Biochemist: The target is adenosine kinase from Methanobrevibacter, with this sequence: MGSVSESSKEDLLVSFDPGQDLGMYDTKKLIDVIENTTILFGNHHEYERILDALEVDLNGLREMGPKILVKTCGASGCEIYSNEDKIKIDAIPTEAIDPTGAGDSYRAGFLSRFLNGESLEESAKFASSVSSFIIQHQGCQTNMPTFDEAFERMNEFY

The starting minibinder is: MIRFVRDGGGWFLVVDKKKFTSNIKELAEEILEEIDDEGKEEELEEADEIIEKSEDNPEELQFNLLFFLFQAAKELLQ

Here is the predicted structure of the unmutated complex.
């Protein structure tokens, strides 16, 4: 992480995923990370831990650096906070057998669309479709959709 | 430019947004270089297979490579 804060910031997009080891960050390092993040991904639990550690609310977190917050909420879908907007995308109704890899698959789907210029809403819908395939089977890589499969399911539901 | 970096317990993807959409082949080459610098032969072979399977579909190639980065390549970075 040290070199990220020293980069030239020439329209670099920095995506951060806290992971299970979030509690191992000291507060100074976490502040540095957040201040240099463009898109923060995380589930409800991870966001609670970040807000508690920094002693801020969600608005305070956004003021520190991240322009886009993507919060996944399982069967409740996801919420995206950008500027003063809040976007809510419902989860595709799917029997969840194994949630392993849902977060990583969601990020991959989201960024593949967003970095190609798609809106936050379209990116989140595609990401939700990708995740819906992953959670239907045991193991995170055993049911990865093709792009066309994820795109088709997205269009069928949304 | 694309870099996948671990620091502390977190993972960072750093991408030059201006260049990401202009050349999918350049992106694939940068990802392969990142893996090769870590000396992981099995992961390099898996990435090569993804590229070969997807090379005729730029959107699928981009999606598969990012998914691979978040799923498999984490072990290759410090």
């Amino acid at each position: 992480m040290g070199s990220v804060s020293e980069s030239s910031k020439e329209d670099l997009l920095v995506s951060f995923d806290p992971g299970q080891d979030l509690g191992m960050y000291d507060t100074k390092k976490l502040i540095d990370v957040i201040e240099n993040t463009t898109i923060l991904f995380g589930n409800h639990h991870e966001y609670e831990r970040i807000l508690d550690a920094l002693e801020v609310d969600l608005n305070g977190l956004r003021e520190m650096g991240p322009k886009i917050l993507v919060k996944t909420c399982g069967a409740s879908g996801c919420e995206i906070y950008s500027n003063e907007d809040k976007i809510k995308i419902d989860a595709i109704p799917t029997e969840a057998i194994d949630p392993t890899g849902a977060g990583d698959s969601y990020r991959a789907g989201f960024l593949s669309r967003f970095l190609n210029g798609e809106s936050l809403e379209e990116s989140a819908k595609f990401a939700s479709s990708v995740s819906s395939f992953i959670i239907q089977h045991q193991g995170c890589q055993t049911n990865m959709p093709t792009f066309d499969e994820a795109f088709e399911r997205m269009n069928e539901f949304y | 430019m694309i870099r996948f970096v671990r620091d502390g317990g977190g993972w960072f993807l750093v991408v030059d947004k201006k260049k990401f959409t202009s050349n999918i082949k350049e992106l694939a080459e940068e990802i392969l270089e990142e893996i090769d610098d870590e000396g992981k032969e099995e992961e390099l072979e898996e990435a090569d297979e993804i590229i070969e399977k997807s090379e005729d579909n730029p959107e699928e190639l981009q999606f598969n490579l990012l998914f691979f980065l978040f799923q498999a390549a984490k072990e290759l970075l410090q």

Structural biologist: All the structures and effects on binding are computed estimates, untested by experiment.

Biochemist: True or false: F20K, N57L and Q71R together would favor binding over the starting design.

Structural biologist: False; they are predicted to disfavor it greatly. Originally, binder F20 rests against target L115, binder N57 has no stable contact, and binder Q71 grazes the target around D104 and C140. This candidate cannot be placed reliably, so its contacts are unknown. Losing the hydrophobic F20 may hurt, but no change is isolated.

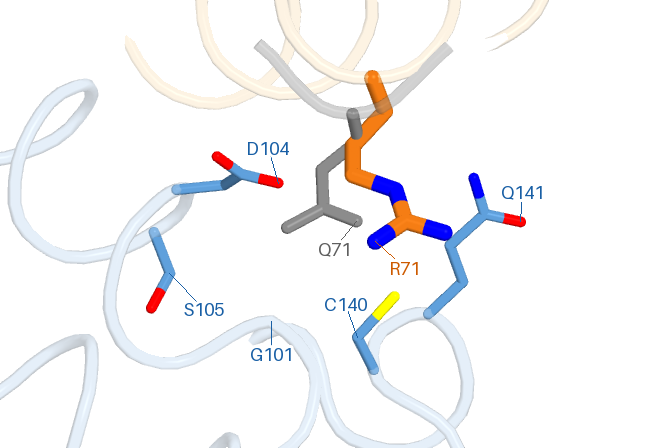
Q71R near target G101, D104 and C140, with the old side chain gray, the new one orange and target residues blue. Each close-up shows one of several predicted models, with close polar atoms joined by dashes; some don't hold up in repeat predictions, and the text doesn't count them.

Biochemist: How do D7L and V15T alter recognition of the target?

Structural biologist: Predicted recognition worsens. Binder L7 keeps the backbone hydrogen bond to target Y25 but loses the salt bridge to K29. Binder V15 pairs with the backbone of target L13 and touches L115, whereas threonine only brushes that area. A polar group may suit this greasy spot poorly, though either change could be responsible.

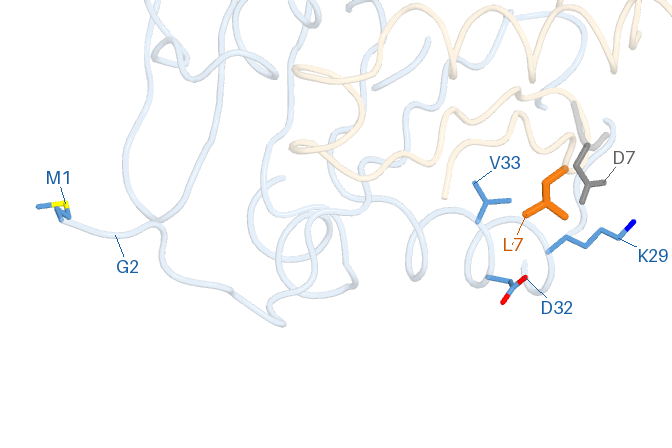
D7L beside target K29, D32 and V33.

Biochemist: Does D7V alone leave binding intact?

Structural biologist: Yes, predicted binding is essentially untouched. Valine trades aspartate's links to target Y25 and K29 for packing against K29 and V33. The exchange seems even, and the starting design remains the current lead.

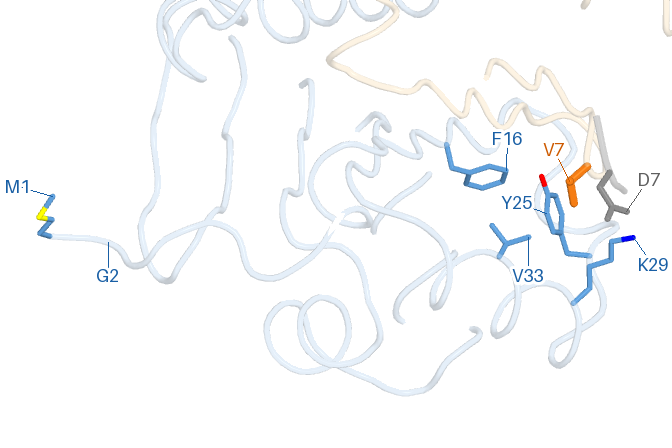
D7V among target F16, Y25, K29 and V33.

Biochemist: Would a D7F variant lose its grip?

Structural biologist: No, its modelled grip stays about the same. The ring gives up the same polar links and lies against target F16, K29, L30 and V33. Extra hydrophobic bulk brings no clear gain, so it isn't kept.

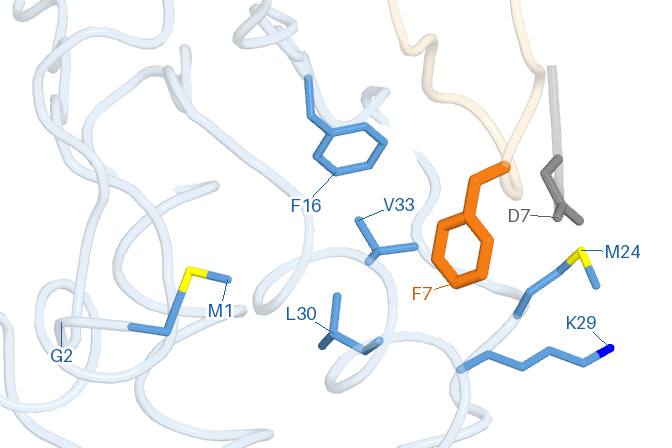
D7F with target F16, K29, L30 and V33.

Biochemist: True or false: R6Q with F63E would favor binding.

Structural biologist: False; predicted binding is far worse. In the current lead, binder R6 forms a salt bridge with target D21, and binder F63 sits among target G109, F126, V130 and M144. The candidate has no trustworthy placement. Burying a charge in that nonpolar pocket is probably costly, and losing the bridge may add to it.

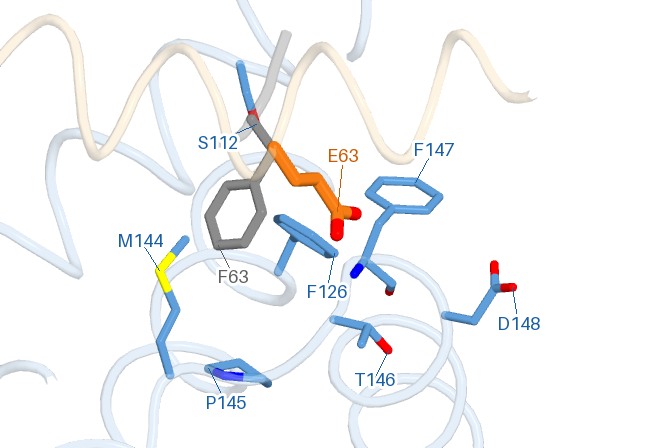
F63E laid onto the earlier design's pose, near target F126, M144 and F147.

Biochemist: What does E59D do to recognition?

Structural biologist: It is essentially unchanged in the prediction. The shorter acid retains the salt bridge to target R113 and the contact with F147, adding a hydrogen bond to N116. Either acid seems to serve, and the current lead stays.

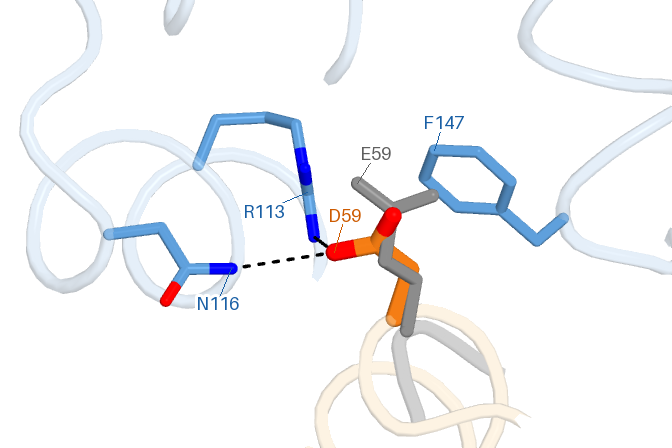
E59D beside target R113, N116 and F147.

Biochemist: Do E60Y and F63W leave binding intact?

Structural biologist: No, they are expected to impair it. Binder E60 lies against target T146 and F147, next to the pocket holding binder F63. Two larger rings might crowd this region, but the candidate's placement is too uncertain to tell.

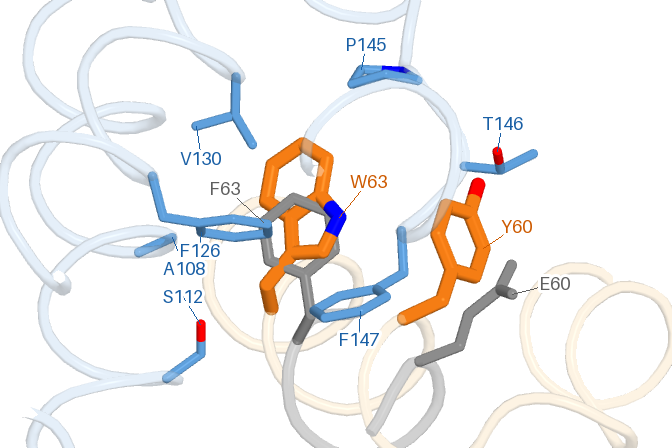
F63W and E60Y near target F126, V130, T146 and F147.

Biochemist: Would D16N with F63L loosen the grip?

Structural biologist: No, the predicted grip tightens, and both changes carry forward. Binder position 16 only skims target D11 and L12 either way. Binder L63 keeps the ring's contacts with target F126, V130 and M144, and meets A108 and S112 instead of G109. Binder K17 also gains a backbone hydrogen bond with target D11. Leucine may fit the pocket more comfortably, but the credit cannot be divided.

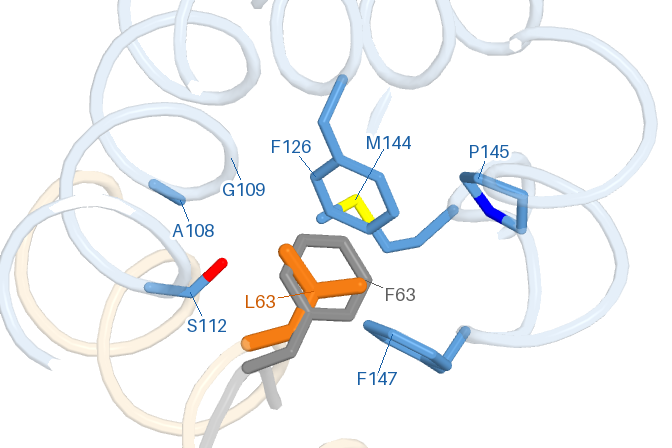
F63L among target A108, S112, F126 and M144.

Biochemist: True or false: relative to this current lead, F12M would favor binding.

Structural biologist: True, by a large predicted margin, and it is kept. On the binder's second strand, F12 touches target V14, F16 and V33, while methionine touches just V14 and V33. The contacts alone don't explain the gain. Perhaps a flexible hydrophobic chain settles beside the paired strands more easily than a rigid ring.

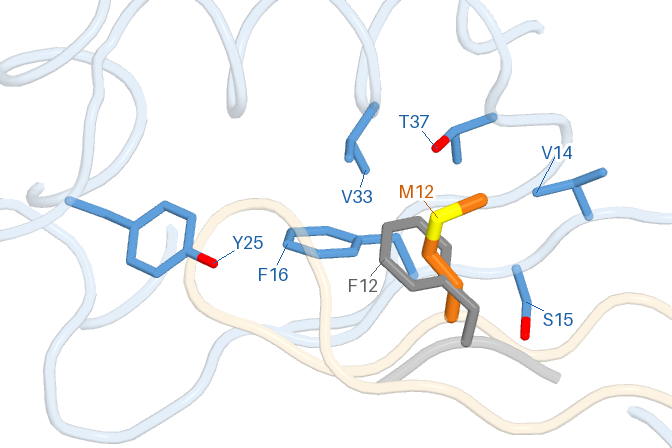
F12M beside target V14, F16 and V33.

Biochemist: How do R6M, V15P and E59D affect recognition?

Structural biologist: Computed recognition worsens sharply. The binder shifts, its M6 cannot bridge to target D21, and its P15 loses valine's hold on target L13 and L115. Binder D59 still pairs with target R113. Proline lacks the amide hydrogen used in strand pairing, making it a plausible culprit alongside the lost charge.

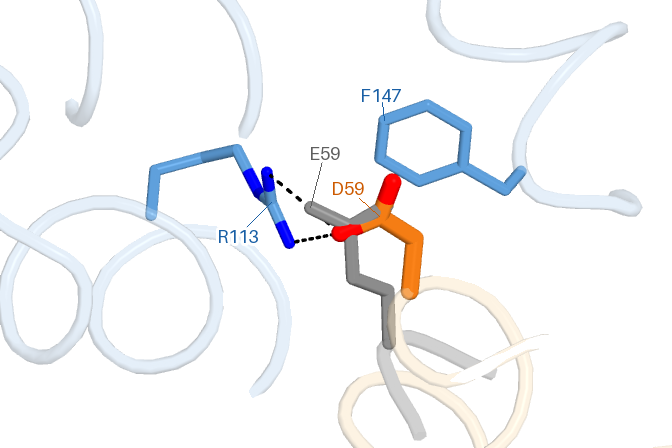
E59D with target R113 and F147.

Biochemist: Does L13Q leave binding intact?

Structural biologist: No, it impairs predicted binding. Glutamine keeps the backbone pairing with target S15 and even adds a hydrogen bond to it. Elsewhere, binder M1, F67 and Q71 lose contacts with target L12, A108 and D104, respectively. The new bond may not repay the cost of taking a polar amide out of water.

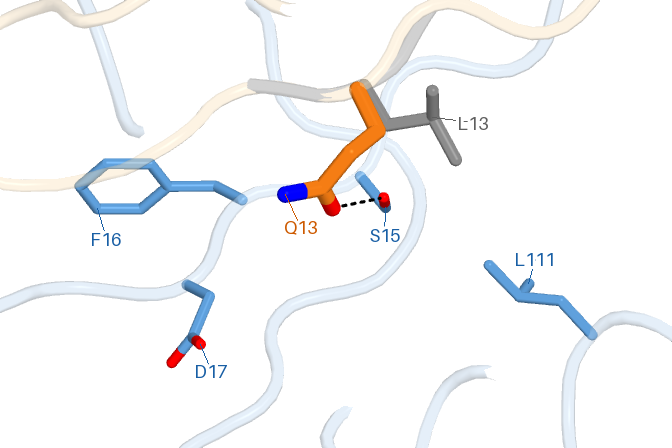
L13Q near target S15, D17 and L111.

Biochemist: With I24A and N64Y, would the binder lose grip?

Structural biologist: Yes, its grip is predicted to loosen. Binder N64 hardly reaches target M144, while tyrosine lies against M144 and P145 and hydrogen-bonds to the latter's backbone. However, binder M1 and F67 lose target L12 and A108. Binder position 24 makes no lasting target contact either way, so alanine might instead weaken the binder's own core.

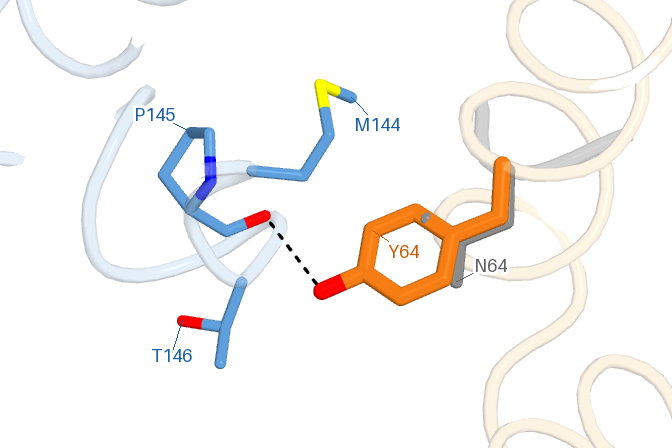
N64Y beside target M144, P145 and T146.

Biochemist: True or false: D7V, L13M and F67Y would favor binding.

Structural biologist: True in the prediction, and this becomes the current lead. Binder V7 gives up the bridge to target K29, keeps V33 and adds F16. Binder M13 preserves the backbone pairing with target S15. Binder Y67 retains the ring's packing against target D104, S105, A108, I134 and M144, and hydrogen-bonds to the backbone of C140. That bond may help, but the changes come together. The gain survives the loss of salt bridges from binder R6 and K74.

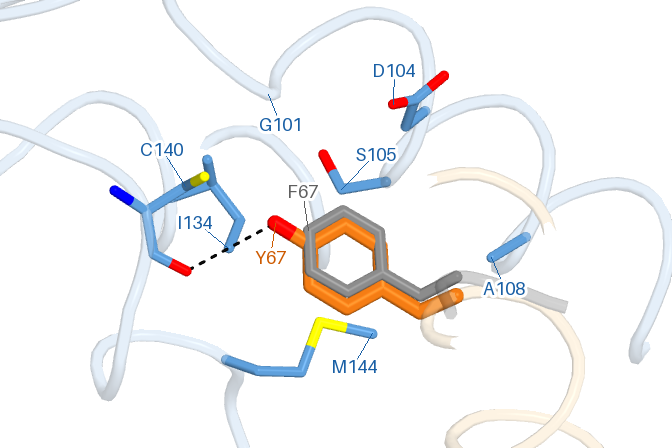
F67Y among target D104, A108, I134, C140 and M144.

Biochemist: How do E41K and E59D alter recognition?

Structural biologist: It becomes far worse in the model. Binder position 41 has no steady target partner before or after, and binder D59 keeps target R113 and F147. Binder Y67 loses target A108, but the contacts hardly explain so large a drop. Since E59D was neutral earlier, the charge reversal may be disturbing the binder itself.

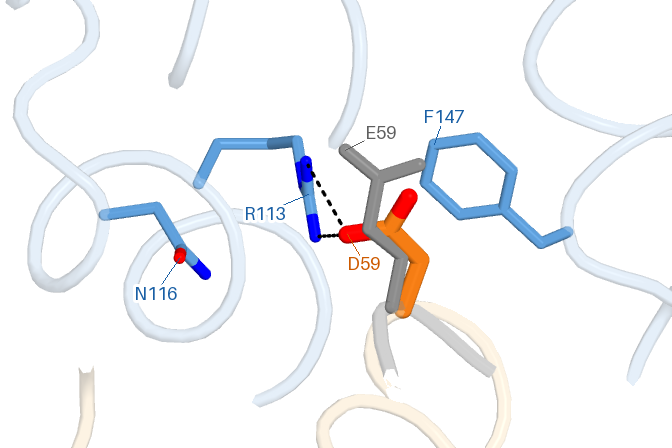
E59D near target R113, N116 and F147.

Biochemist: Do W11Q and E59D leave binding intact?

Structural biologist: No, modelled binding suffers. Binder Q11 keeps the backbone pairing with target D17 and adds a hydrogen bond to R107, while binder D59 holds the same partners as glutamate. Binder V7 loses target F16. Tryptophan's bulk may support the strand in a way the new bond cannot replace, though its role isn't isolated.

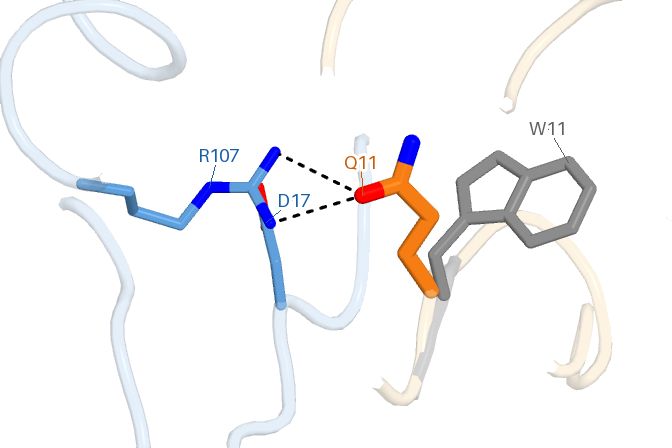
W11Q with target D17 and R107.

Biochemist: Would a candidate with K17P, E29R and E60Q lose grip?

Structural biologist: Yes, its predicted grip loosens greatly. Binder P17 still touches target L13 and L115 but loses lysine's packing and backbone hydrogen bond with target D11. Binder position 29 has no stable target contact either way, and binder Q60 keeps glutamate's contacts. Proline may fray the end of the strand pairing, though the other changes could contribute.

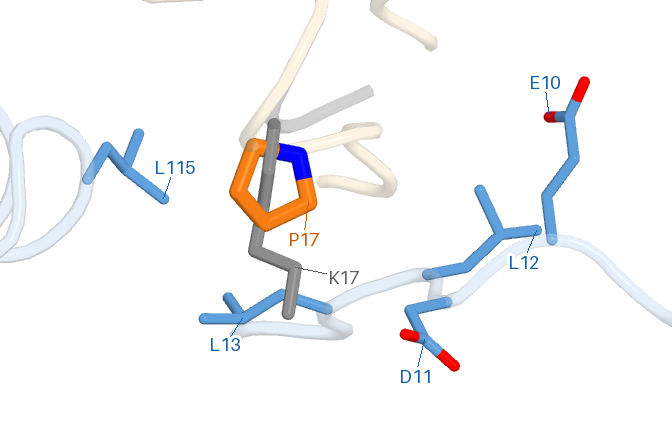
K17P beside target D11, L13 and L115.

Biochemist: True or false: E60Q alone would favor binding.

Structural biologist: False; it is predicted to disfavor binding. Both side chains rest against target T146 and F147 and hydrogen-bond to the F147 backbone. A charged acceptor may make that bond stronger, and binder Y67 also loses target A108, but the local contacts offer no clear explanation.

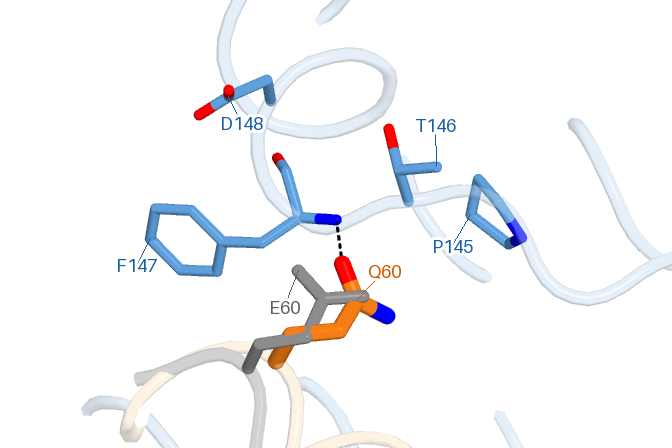
E60Q near target T146, F147 and D148.

Biochemist: How does recognition respond to E59D and E60Q together?

Structural biologist: It is predicted to be about unchanged, so the current lead stays. Both positions keep their partners among target R113, T146 and F147, and this time binder Y67 retains target A108. The charge at binder position 60 therefore seems dispensable in some settings, with the cost of removing it depending on its neighbor.

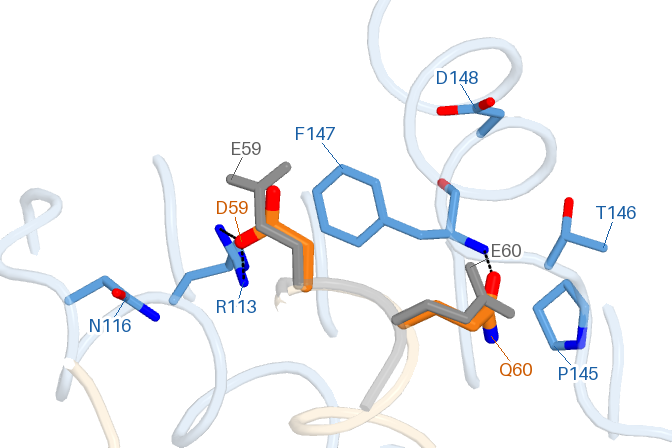
E60Q and E59D beside target R113, T146 and F147.

Biochemist: Do M13Q and Q71H leave binding intact?

Structural biologist: No, they weaken predicted binding. Binder Q13 again adds a hydrogen bond to target S15, and binder H71 keeps the bond to target D104 and the contact with C140. Yet binder V15 and Y67 lose packing against target L13 and A108, respectively. This fits the earlier setback with glutamine at binder position 13, although histidine may share the blame.

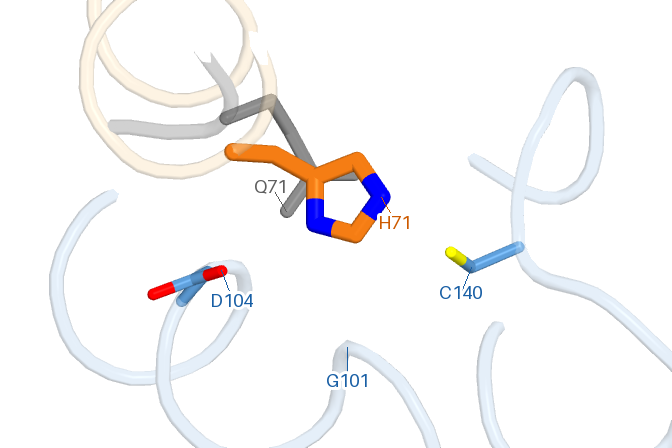
Q71H with target G101, D104 and C140.

Biochemist: Which design comes out best overall?

Structural biologist: The one carrying D7V, F12M, L13M, D16N, F63L and F67Y. It is predicted to bind far better than the start, with a confidently modelled interface. Its sequence is: MIRFVRVGGGWMMVVNKKKFTSNIKELAEEILEEIDDEGKEEELEEADEIIEKSEDNPEELQLNLLYFLFQAAKELLQ

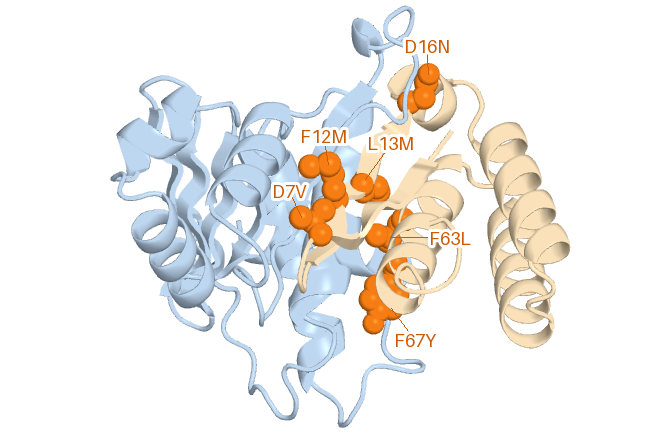
The whole final complex, with the target pale blue, the binder pale orange and side chains that differ from the start as orange spheres.

Biochemist: So what does this target want from a binder?

Structural biologist: The predictions favor a paired strand and a packed helix. Binder residues 10 to 17 form backbone hydrogen bonds along target D11 to P18, with largely hydrophobic side chains. Methionine at binder position 12, against target V14 and V33, is the clearest single gain. The favored binders also have leucine or methionine at 13 and valine at 15, while position 7 tolerates aspartate, valine or phenylalanine.

On the helix, they favor binder L63 in the pocket of target F126, V130 and M144, with binder L66, Y67 and F70 around target A108 and the tyrosine bonding to target C140. At the edges, an acid at binder position 59 meets target R113, while binder E60, Q62 and Q71 hydrogen-bond to target F147, N116 and D104, respectively.

They argue against glutamine at binder position 13. Less certainly, because the changes come in groups, they discourage proline at 15 or 17, a charge or larger ring at 63, and polar replacements for binder W11, V15 or F20. An added hydrogen bond is no guarantee of better predicted binding, especially when hydrophobic packing is lost along the way.